# Side-chain swaps in a minibinder against Tubby-like protein

The target is Tubby-like protein, from Amniota.

Target sequence: LRLLGDELTAMRLQKLEQQRRLFEKKQRRKRQEPLMVQANPDASLRPRRPWRRKERLAGGPRETERAGKGQRKREAQNLKQSPGSELSAESNEARPCSSPRAPGPQLGEDMEAYVLRPALRGRIVQCRISRDKRGVDKGMFPFYHLYLEAADGRKQFLLAGRKRKRSKTSNYLISLDPTDLSRDGDNFVGKVRSNVLGTKFTIFDNGVNPERKNFVPETTRIREELGAVCYETNVLGFRGPRKMTVIIPGIDDQNQRLRVQPQNEQESLLCRLQRGASQGLVLLQNKAPWWSYKSGAYVLNFHGRVTRASVKNFQIVHPDDPDALVLQFGRVAPDTFTMDFCFPLCPLQAFAICLSSFDGKLACE

Starting binder sequence: MTQRERVIEQLKEELEPEHYEQIIAFLNEESTSDDIHLEIYEDPLILLFRDDKTGESLQFWLERKERR

In silico complex, binder last:
């Protein structure tokens, strides 16, 4: 349905489409029939499970500066690539179901320590996020509740998150209590804060802001940065997800997170990322979708843990190993999402990354 | 009308005719059982294809046709 307001949106899409068409012309391939990589089950050609072997991540086109001209990018193309082999490759997809589940917290475990502990290597932590819009604020400031899903199907509450009402930037408080998200409460464990533009987010623990050290006892612990998330427009524009870059402190040989405790802005994770001072840090990115010649679209496989179409669906991977899934997030119901993660993330970091993705600028709505 | 039928009608409305036929041909090859589910999201245009037998969930980012 197109209205007058949609005309401005259509003009933006037209510019992005021009960039995509330029990219497609450069990647031009011969015209392709729909391509399913599966063998036929009866006539020796294809079974009914068609593309599970989609493999190769088609590198995302660069940022939108390469606007196309107004032709569809699916024109025939003359690049010397085997279309079937690129479409049939599924090997770049790390599958969470192949990793055994991590054990949950022990009975009586210190939950503040648990949510800060990196996941065990070779294990997956499967969670759900529930967005509760039914509260007293009528859904303007929903509660986000993170639950651990145990192997026996039981759910255990881990963390709650909520956007603060009176802040110039987006600011989410994270708590061990499902309802008490005050920053002055005993259950406050972390915070996510955006820059003014809402494109960069910093994840903090519960320490004190170093700019306020003169107003607190000298023995008060200043906060650590647990990570940062940067969102950028991608050359795919609306034909693919926005680019997400995540930076977190690394893990040493003793399974301890490197302490990042900036005394000033130059020491912050965002500033270190900007100037390339990344020693001891881990850089992660969202996985780019691959081009499917058979369907004529960019595609990602979420392996059944994500069952609803959403702009909020994403997978975070190591950039040099797209099979190494670190975090998968996506929708299974209107206000229910899965959040599955692996080493090196801890539950607090994974939850905070997902909270940043709920912020309005990413969803465009 | 079924959810699948709604999605197919919406794809016809939103896609270039050649791409619509390509997507429909793909879906017809793969959608012979009741275990296949489709969902569409409108802005940006996204199709999710779910096969309950195999456990696959594929999300496609689609290109809207141009309008005048």
């Amino acid at each position: 349905l197109r209205l007058l307001g949609d005309e401005l949106t259509a003009m933006r899409l037209q510019k992005l489409e021009q960039q995509r068409r330029l990219f497609e012309k450069k990647q031009r391939r011969k015209r392709q029939e729909p391509l399913m990589v599966q063998a036929n089950p009866d006539a020796s050609l294809r079974p009914r499970r068609p593309w599970r072997r989609k493999e190769r991540l088609a590198g995302g086109p660069r940022e939108t500066e390469r606007a196309g001209k107004g032709q569809r990018k699916r024109e025939a193309q003359n690049l010397k690539q085997s279309p079937g082999s690129e479409l049939s490759a599924e090997s770049n997809e790390a599958r969470p179901c192949s990793s055994p589940r991590a054990p949950g917290p022990q009975l009586g475990e210190d939950m503040e320590a648990y949510v800060l502990r990196p996941a065990l290597r070779g294990r997956i932590v499967q969670c759900r996020i529930s967005r509760d819009k039914r509260g007293v604020d009528k859904g303007m400031f929903p509660f986000y509740h993170l639950y651990l899903e145990a192997a026996d199907g039981r759910k255990q509450f881990l963390l709650a998150g909520r956007k603060r009402k009176r802040s110039k930037t987006s600011n989410y408080l994270i708590s061990l209590d499902p309802t008490d998200l005050s920053r002055d409460g005993d259950n406050f464990v972390g915070k996510v804060r955006s820059n003014v533009l809402g494109t960069k987010f910093t994840i903090f623990d519960n320490g004190v802001n170093p700019e306020r050290k003169n107003f607190v006892p000298e023995t008060t612990r200043i906060r650590e940065e647990l990570g940062a998330v940067c969102y950028e427009t991608n050359v795919l524009g609306f034909r693919g997800p926005r680019k997400m870059t995540v930076i977190i402190p690394g893990i040493d040989d003793q399974n301890q997170r490197l302490r990042v405790q900036p005394q000033n802005e130059q020491e912050s994770l965002l500033c270190r990322l900007q100037r390339g001072a990344s020693q001891g840090l881990v850089l992660l990115q969202n996985k780019a979708p691959w081009w499917s010649y058979k369907s004529g679209a960019y595609v990602l496989n979420f392996h059944g843990r994500v069952t609803r179409a959403s702009v909020k669906n994403f997978q975070i991977v190591h950039p040099d190993d797209p099979d190494a899934l670190v975090l998968q997030f996506g929708r299974v119901a209107p206000d229910t999402f899965t959040m599955d993660f692996c080493f090196p993330l801890c539950p607090l970091q994974a939850f905070a990354i997902c909270l940043s993705s709920f912020d309005g600028k990413l969803a465009c709505e | 009308m079924t959810q699948r039928e709604r999605v197919i009608e919406q794809l016809k409305e939103e896609l270039e005719p050649e791409h619509y036929e390509q997507i429909i041909a793909f879906l017809n090859e793969e959608s012979t059982s009741d275990d296949i589910h489709l969902e569409i999201y409108e802005d940006p245009l996204i199709l999710l294809f779910r096969d309950d037998k195999t456990g696959e969930s594929l999300q496609f980012w689609l290109e809207r046709k141009e309008r005048r």

All structures and changes in binding described here come from computational prediction, and none has been measured at the bench.

## E29P and R64N

Binder E29, in helix 2, forms a salt bridge with target K294, while loop residue R64 has no lasting contact with the target. The double swap is predicted to be strongly deleterious, and the starting design remains the parent sequence. The mutant cannot be placed reliably on the target. Proline removes the charge and tends to break helices, making it the likelier cause, although R64N is not tested separately.

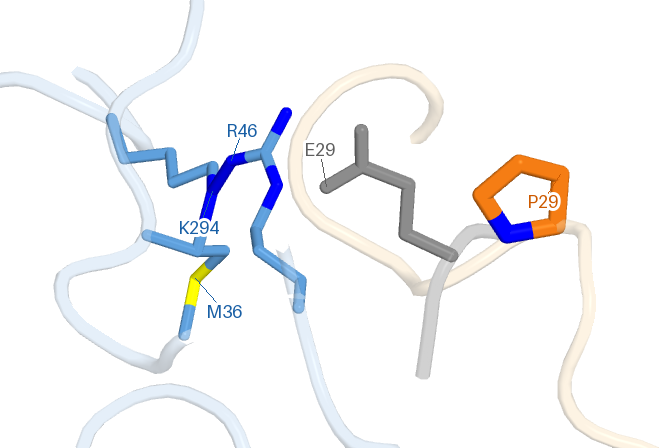
E29P near target M36, R46 and K294, with the old side chain gray, the new one orange and target residues blue. In every panel, a dashed line is a polar contact in that particular model; only those that persist from model to model count as bonds in the text.

## E16H and F26L

The binder's E16 lies in a loop outside the interface, and F26, in helix 2, rests against target K294. Predicted affinity decreases sharply. H16 stays uninvolved and L26 still reaches K294, but the binder moves and its H19 loses hydrogen bonds to the backbone of target S295 and G296. A flat ring at position 26 may seat the helix better than leucine does.

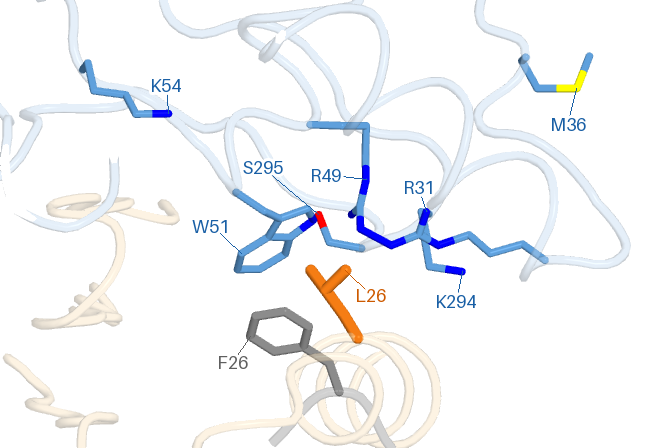
F26L beside target K294 and S295.

## L58A and E63W

In binder strand 3, L58 lies against target V299 and N301, and in the following loop E63 forms a salt bridge with target R239. This mutant is computed to be highly unfavorable, with no dependable binding geometry. Alanine probably leaves a gap against the target strand, and tryptophan may be hard to accommodate in the loop. Either could account for the result.

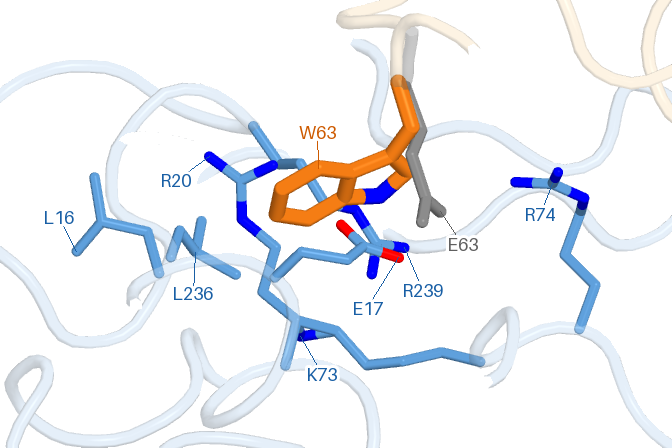
E63W overlaid on the parent complex, near target L236 and R239.

## F26Y

This swap adds a hydroxyl to binder F26, the helix 2 ring that leans on target K294. It is predicted to be beneficial, and the mutant becomes the parent sequence. Y26 touches both K294 and S295 of the target, while the binder resettles and its E63 loses some packing with target R239. Tyrosine plausibly suits this polar loop because it keeps a flat face for the lysine chain while offering a more polar edge.

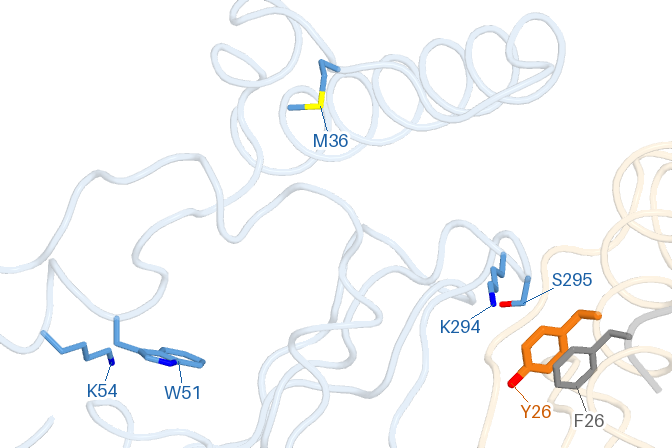
F26Y with target M36, W51, K54, K294 and S295.

## Y41H and W61F

Binder Y41, in strand 1, contacts target V311 and E365 and hydrogen-bonds to the latter's backbone. W61, in strand 3, pairs its backbone with target Y298 and nestles among R239, G240, P241, P289, V299 and L300. With both rings reduced in size, predicted affinity decreases steeply, and no well-defined complex emerges. Poorer filling of the tryptophan site is a reasonable explanation, though histidine may also cover target V311 less well.

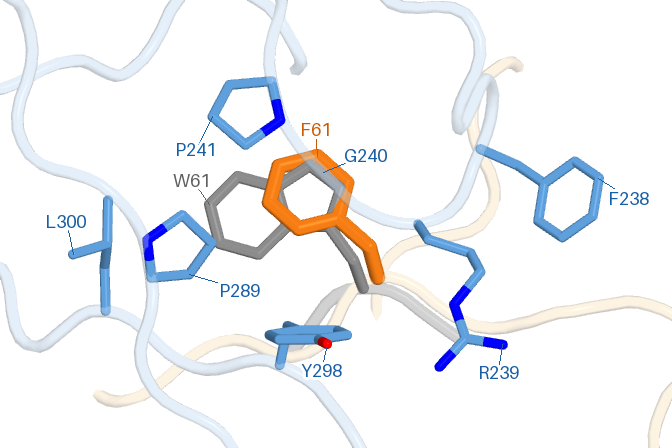
W61F overlaid on the parent complex, among target G240, P241, P289, Y298 and L300.

## E30K and S57V

E30, in binder helix 2, does not engage the target. S57, in strand 3, pairs its backbone with target F302, touches F302 and H303, and hydrogen-bonds to the backbone of H303 and V306. The pair is computed to be favorable, and both swaps enter the parent sequence.

V57 keeps the F302 pairing, sits against target F302 and G304, and trades serine's other hydrogen bonds for one from its own backbone to target N301. As the binder adjusts, its R50 bonds to the backbone of target T307, and its Y41 leaves target E365 for S310. Valine's preference for strands may help, but its contribution cannot be separated from the charge reversal at position 30.

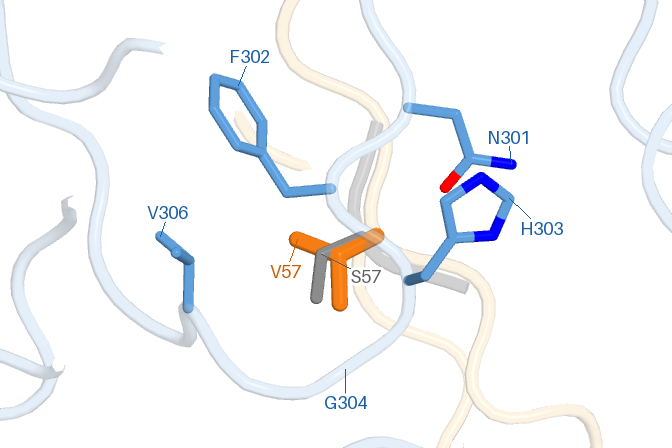
S57V alongside target N301, F302, H303, G304 and V306.

## H19F and D43W

Binder H19, in helix 2, hydrogen-bonds to the backbone of target S295 and G296, while loop residue D43 only grazes target V311. The mutant is predicted to be severely deleterious. F19 finds no stable partner, and W43 meets target L22. The repositioned binder picks up contacts with target F238 and E365, but its Q22 lets go of target K294 and its E39 loses packing with target A309. Phenylalanine may fit the target loop poorly, or tryptophan may draw the binder out of position.

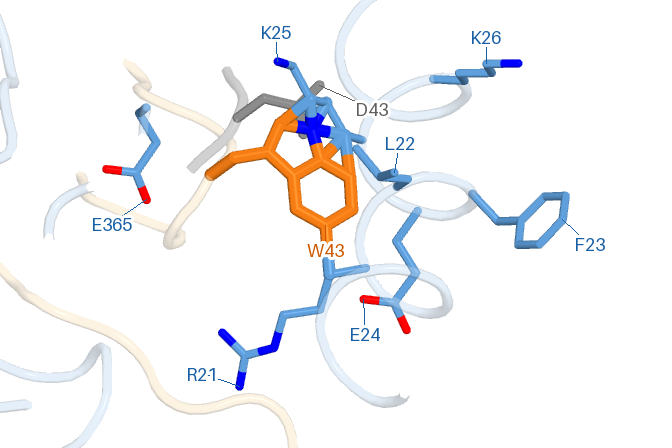
D43W near target R21, L22, F23 and E365.

## L48K

From binder strand 2, L48 covers target T307, R308 and A309. This single swap causes a large decrease in predicted affinity and leaves the binder's placement uncertain. Lysine would put a positive charge beside target R308, in a spot probably shielded from water, so the site appears to need leucine's nonpolar surface.

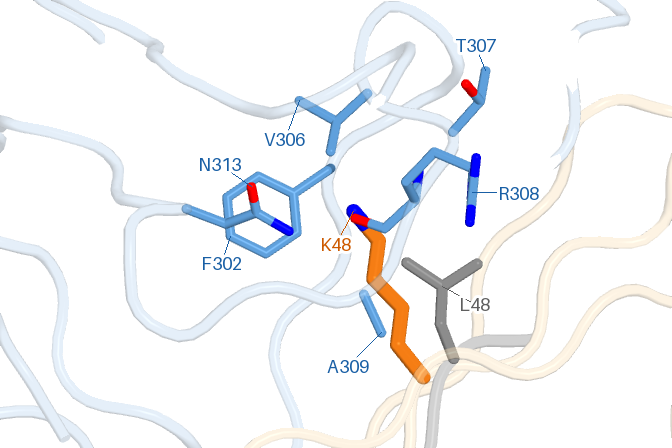
L48K overlaid on the parent complex, facing target T307, R308 and A309.

## E39D and E63K

Binder E39, in strand 1, lies against target R308 and A309, forming a salt bridge to the arginine and a hydrogen bond to the alanine backbone. Loop residue E63 is salt-bridged to target R239. Predicted affinity increases, and this mutant takes over as the parent sequence.

The shorter D39 preserves the glutamate's interactions. K63 gives up the salt bridge and settles against target F238, and in the adjusted complex binder W61 also reaches F238 while binder P44 meets target G237. The R239 bridge thus looks dispensable. The gain may come from a closer fit to this target helix, though neither swap is tested alone.

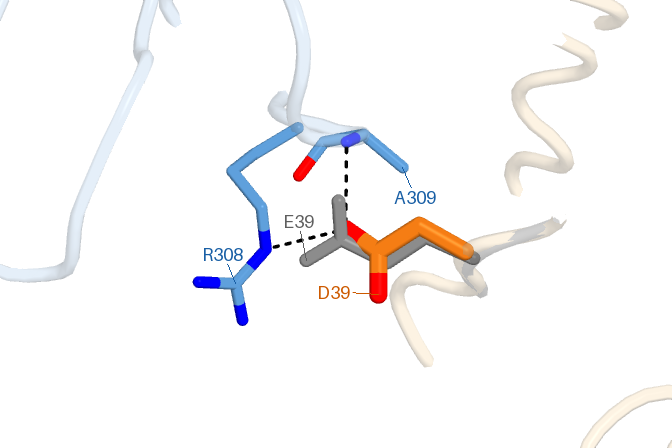
E39D next to target R308 and A309.

## L47Y and K63Y

L47, in binder strand 2, makes only glancing contact with target A309, and K63 lies against target F238. Tyrosine at both positions is computed to be very unfavorable. Y47 remains marginal and Y63 disengages. The binder moves, gaining contact with target Y298 but losing interactions with K294, G237 and N301. Together with the earlier E63W mutant, this suggests that position 63 dislikes large aromatics, although a second swap clouds each case.

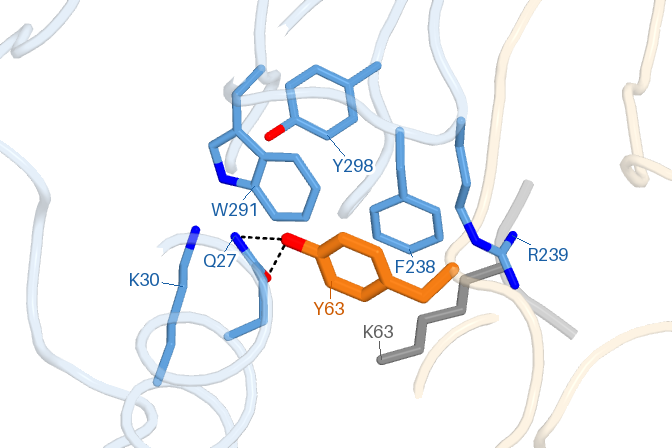
K63Y near target F238, R239, W291 and Y298.

## T54S and V57S

Binder T54 sits in a loop with no regular target partner, whereas V57 pairs with the backbone of target F302 and touches F302 and H303. The change is predicted to be neutral, so the parent sequence keeps T54 and V57. S54 remains free of the target. S57 retains the backbone interactions and replaces valine's packing with hydrogen bonds to the backbone of target H303, G304 and V306. These arrangements seem about equivalent, which cautions against crediting valine alone for the earlier gain.

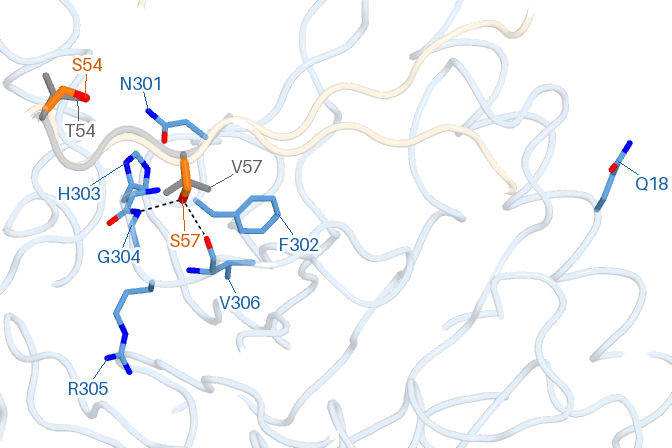
V57S and T54S, with the target segment from N301 to V306.

## D35K

D35 occupies a binder loop and has no persistent contact with the target. Reversing its charge is predicted to be strongly deleterious. K35 is equally detached, yet the binder changes position: its Q22 and P44 leave target K294 and G237, while its W61 and L62 gain target Y298 and A297. Local contacts do not explain this result, though the aspartate might support the binder's own loop or charge balance.

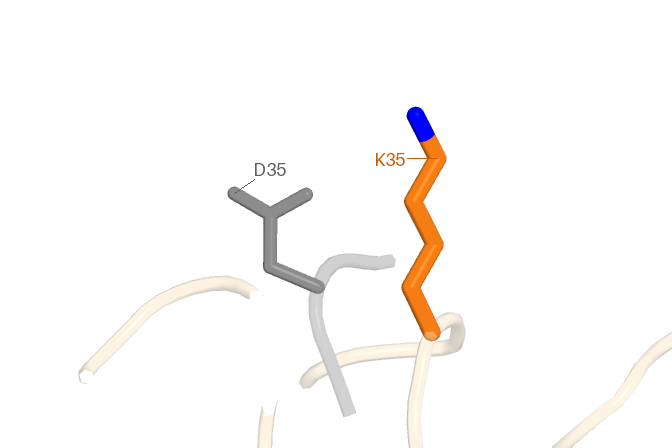
D35K, with no target residue near enough to be drawn.

## H19F and K53E

Binder H19 hydrogen-bonds to the backbone of target S295 and G296, and K53 is a loop residue outside the interface. Predicted affinity decreases markedly. Neither new side chain holds on to the target, and binder Q22 loses its bonds to the backbone of target Y293 and K294, although binder E29 gains packing with K294. Both H19F mutants dislodge Q22, which casts suspicion on phenylalanine without isolating it.

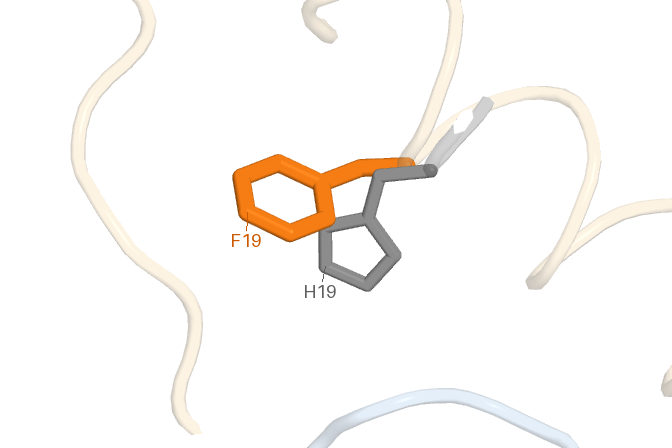
H19F, shown without target residues because none lies close enough.

## I23Y and E56N

In binder helix 2, I23 touches target S295, while E56 in strand 3 just brushes target N301. The mutant is computed to be unfavorable. Both new residues nevertheless add interactions: Y23 bonds to the backbone of target S295, and N56 bonds to target N301 and touches L8. Meanwhile binder H19 trades its usual hydrogen bonds for one to the backbone of target Y293, which binder Q22 loses. The bulkier tyrosine may displace helix 2, costing more than the new bonds return.

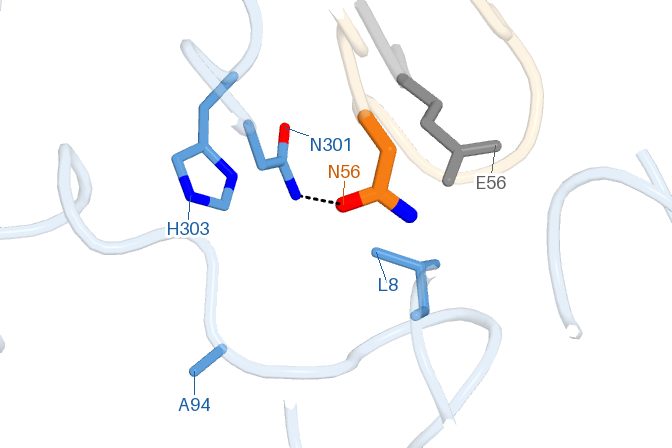
E56N with target L8, A94, N301 and H303.

## I40R and I46R

Binder I40, in strand 1, is at the fringe of target A309, and I46, in strand 2, makes a hydrophobic contact with target V311. The arginines are predicted to be deleterious. R40 stays peripheral, R46 only skims V311 and nearby residues, and binder P44 and W61 lose target G237 and F238. A long, charged chain is probably a poor partner for valine, and losing the isoleucines may also weaken the binder's sheet.

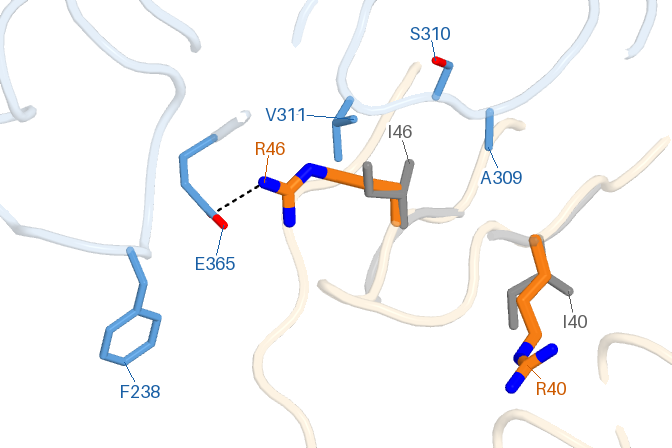
I46R and I40R near target F238, A309, S310, V311 and E365.

## H19L

Here leucine replaces binder H19, the hydrogen-bond partner of the target backbone at S295 and G296. Predicted affinity is essentially unchanged, and the parent sequence keeps histidine. L19 rests against target G296, and as the binder resettles, its W61 gains target Y298 and its P44 loses target G237. The histidine's hydrogen bonds therefore appear replaceable, so any harm from phenylalanine more likely reflects its size or shape.

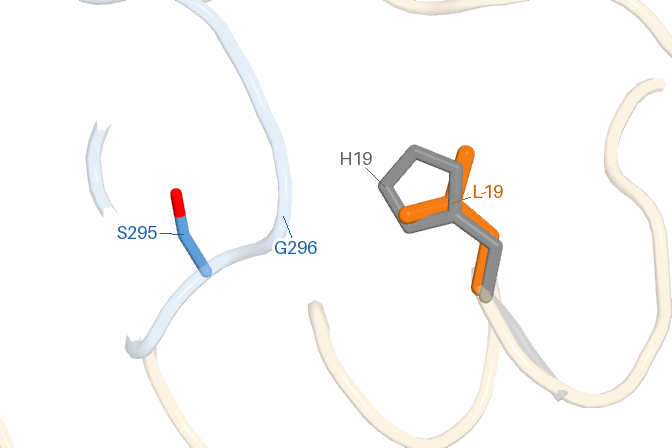
H19L beside target S295 and G296.

## D51N and W61Q

Binder D51, in strand 2, has no consistent target contact. W61 spans target F238, G240, P241, P289 and L300 while pairing its backbone with Y298. Predicted affinity decreases, and neither swap is kept. N51 stays out of the interface, and Q61 maintains the backbone pairing but otherwise touches only target G240. Binder P44 also loses target G237, and binder V57 its bond to target N301. The likeliest reason is that glutamine cannot replace the broad nonpolar face of the indole, though D51N may contribute.

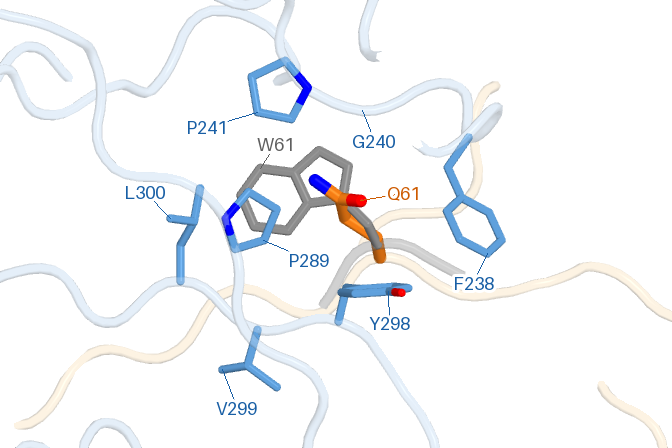
W61Q among target F238, G240, P241, P289, Y298 and L300.

## The design carrying F26Y, E30K, E39D, S57V and E63K

The best design of the run is the last parent sequence, whose predicted affinity is far higher than that of the starting binder. Its interface is modelled with confidence.

Final binder sequence: MTQRERVIEQLKEELEPEHYEQIIAYLNEKSTSDDIHLDIYEDPLILLFRDDKTGEVLQFWLKRKERR

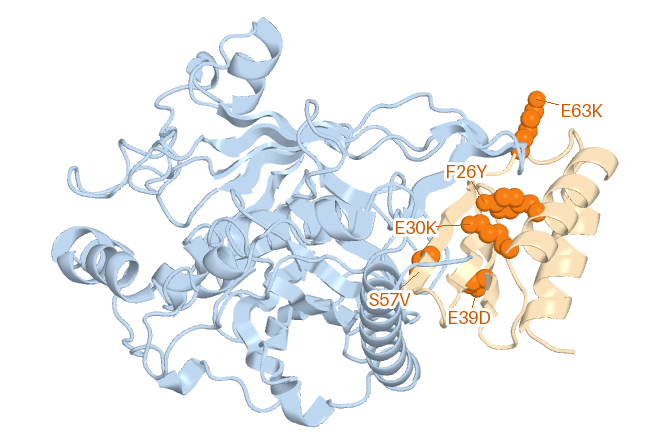
The whole final complex, with the target pale blue, the binder pale orange and the side chains that differ from the start as orange spheres.

## What the target wants from a binder

The predictions favor a binder strand that extends the target's sheet, with binder positions 57, 59 and 61 pairing with the backbone of target F302, L300 and Y298. Position 57 appears to accept valine or serine, while 61 does best with tryptophan to cover the surface around target P241 and P289. Binder L58 and F60 add nonpolar contact with target V299, and Q59 hydrogen-bonds to target S310 and N313, although positions 59 and 60 are never varied.

Along the target loop from T307 to V311, the favored design places hydrophobic binder residues at 46 and 48, tyrosine at 41, and an acid at 39 facing target R308. Against the target loop from Y293 to G296, it uses tyrosine at 26, glutamine at 22 for backbone hydrogen bonds, and glutamate at 29 opposite target K294. Histidine and leucine both serve at binder position 19, and lysine at 63 is compatible with target F238.

The predictions argue most directly against lysine at binder positions 48 and 35, the latter despite lying outside the interface. Evidence from paired swaps also discourages proline in helix 2, leucine at 26, arginines at 40 and 46, smaller side chains at 58 and 61, and bulky aromatics at 19, 23 and 63. New contacts tend to bring no predicted benefit when binder Q22 loses its hold on the target backbone in exchange.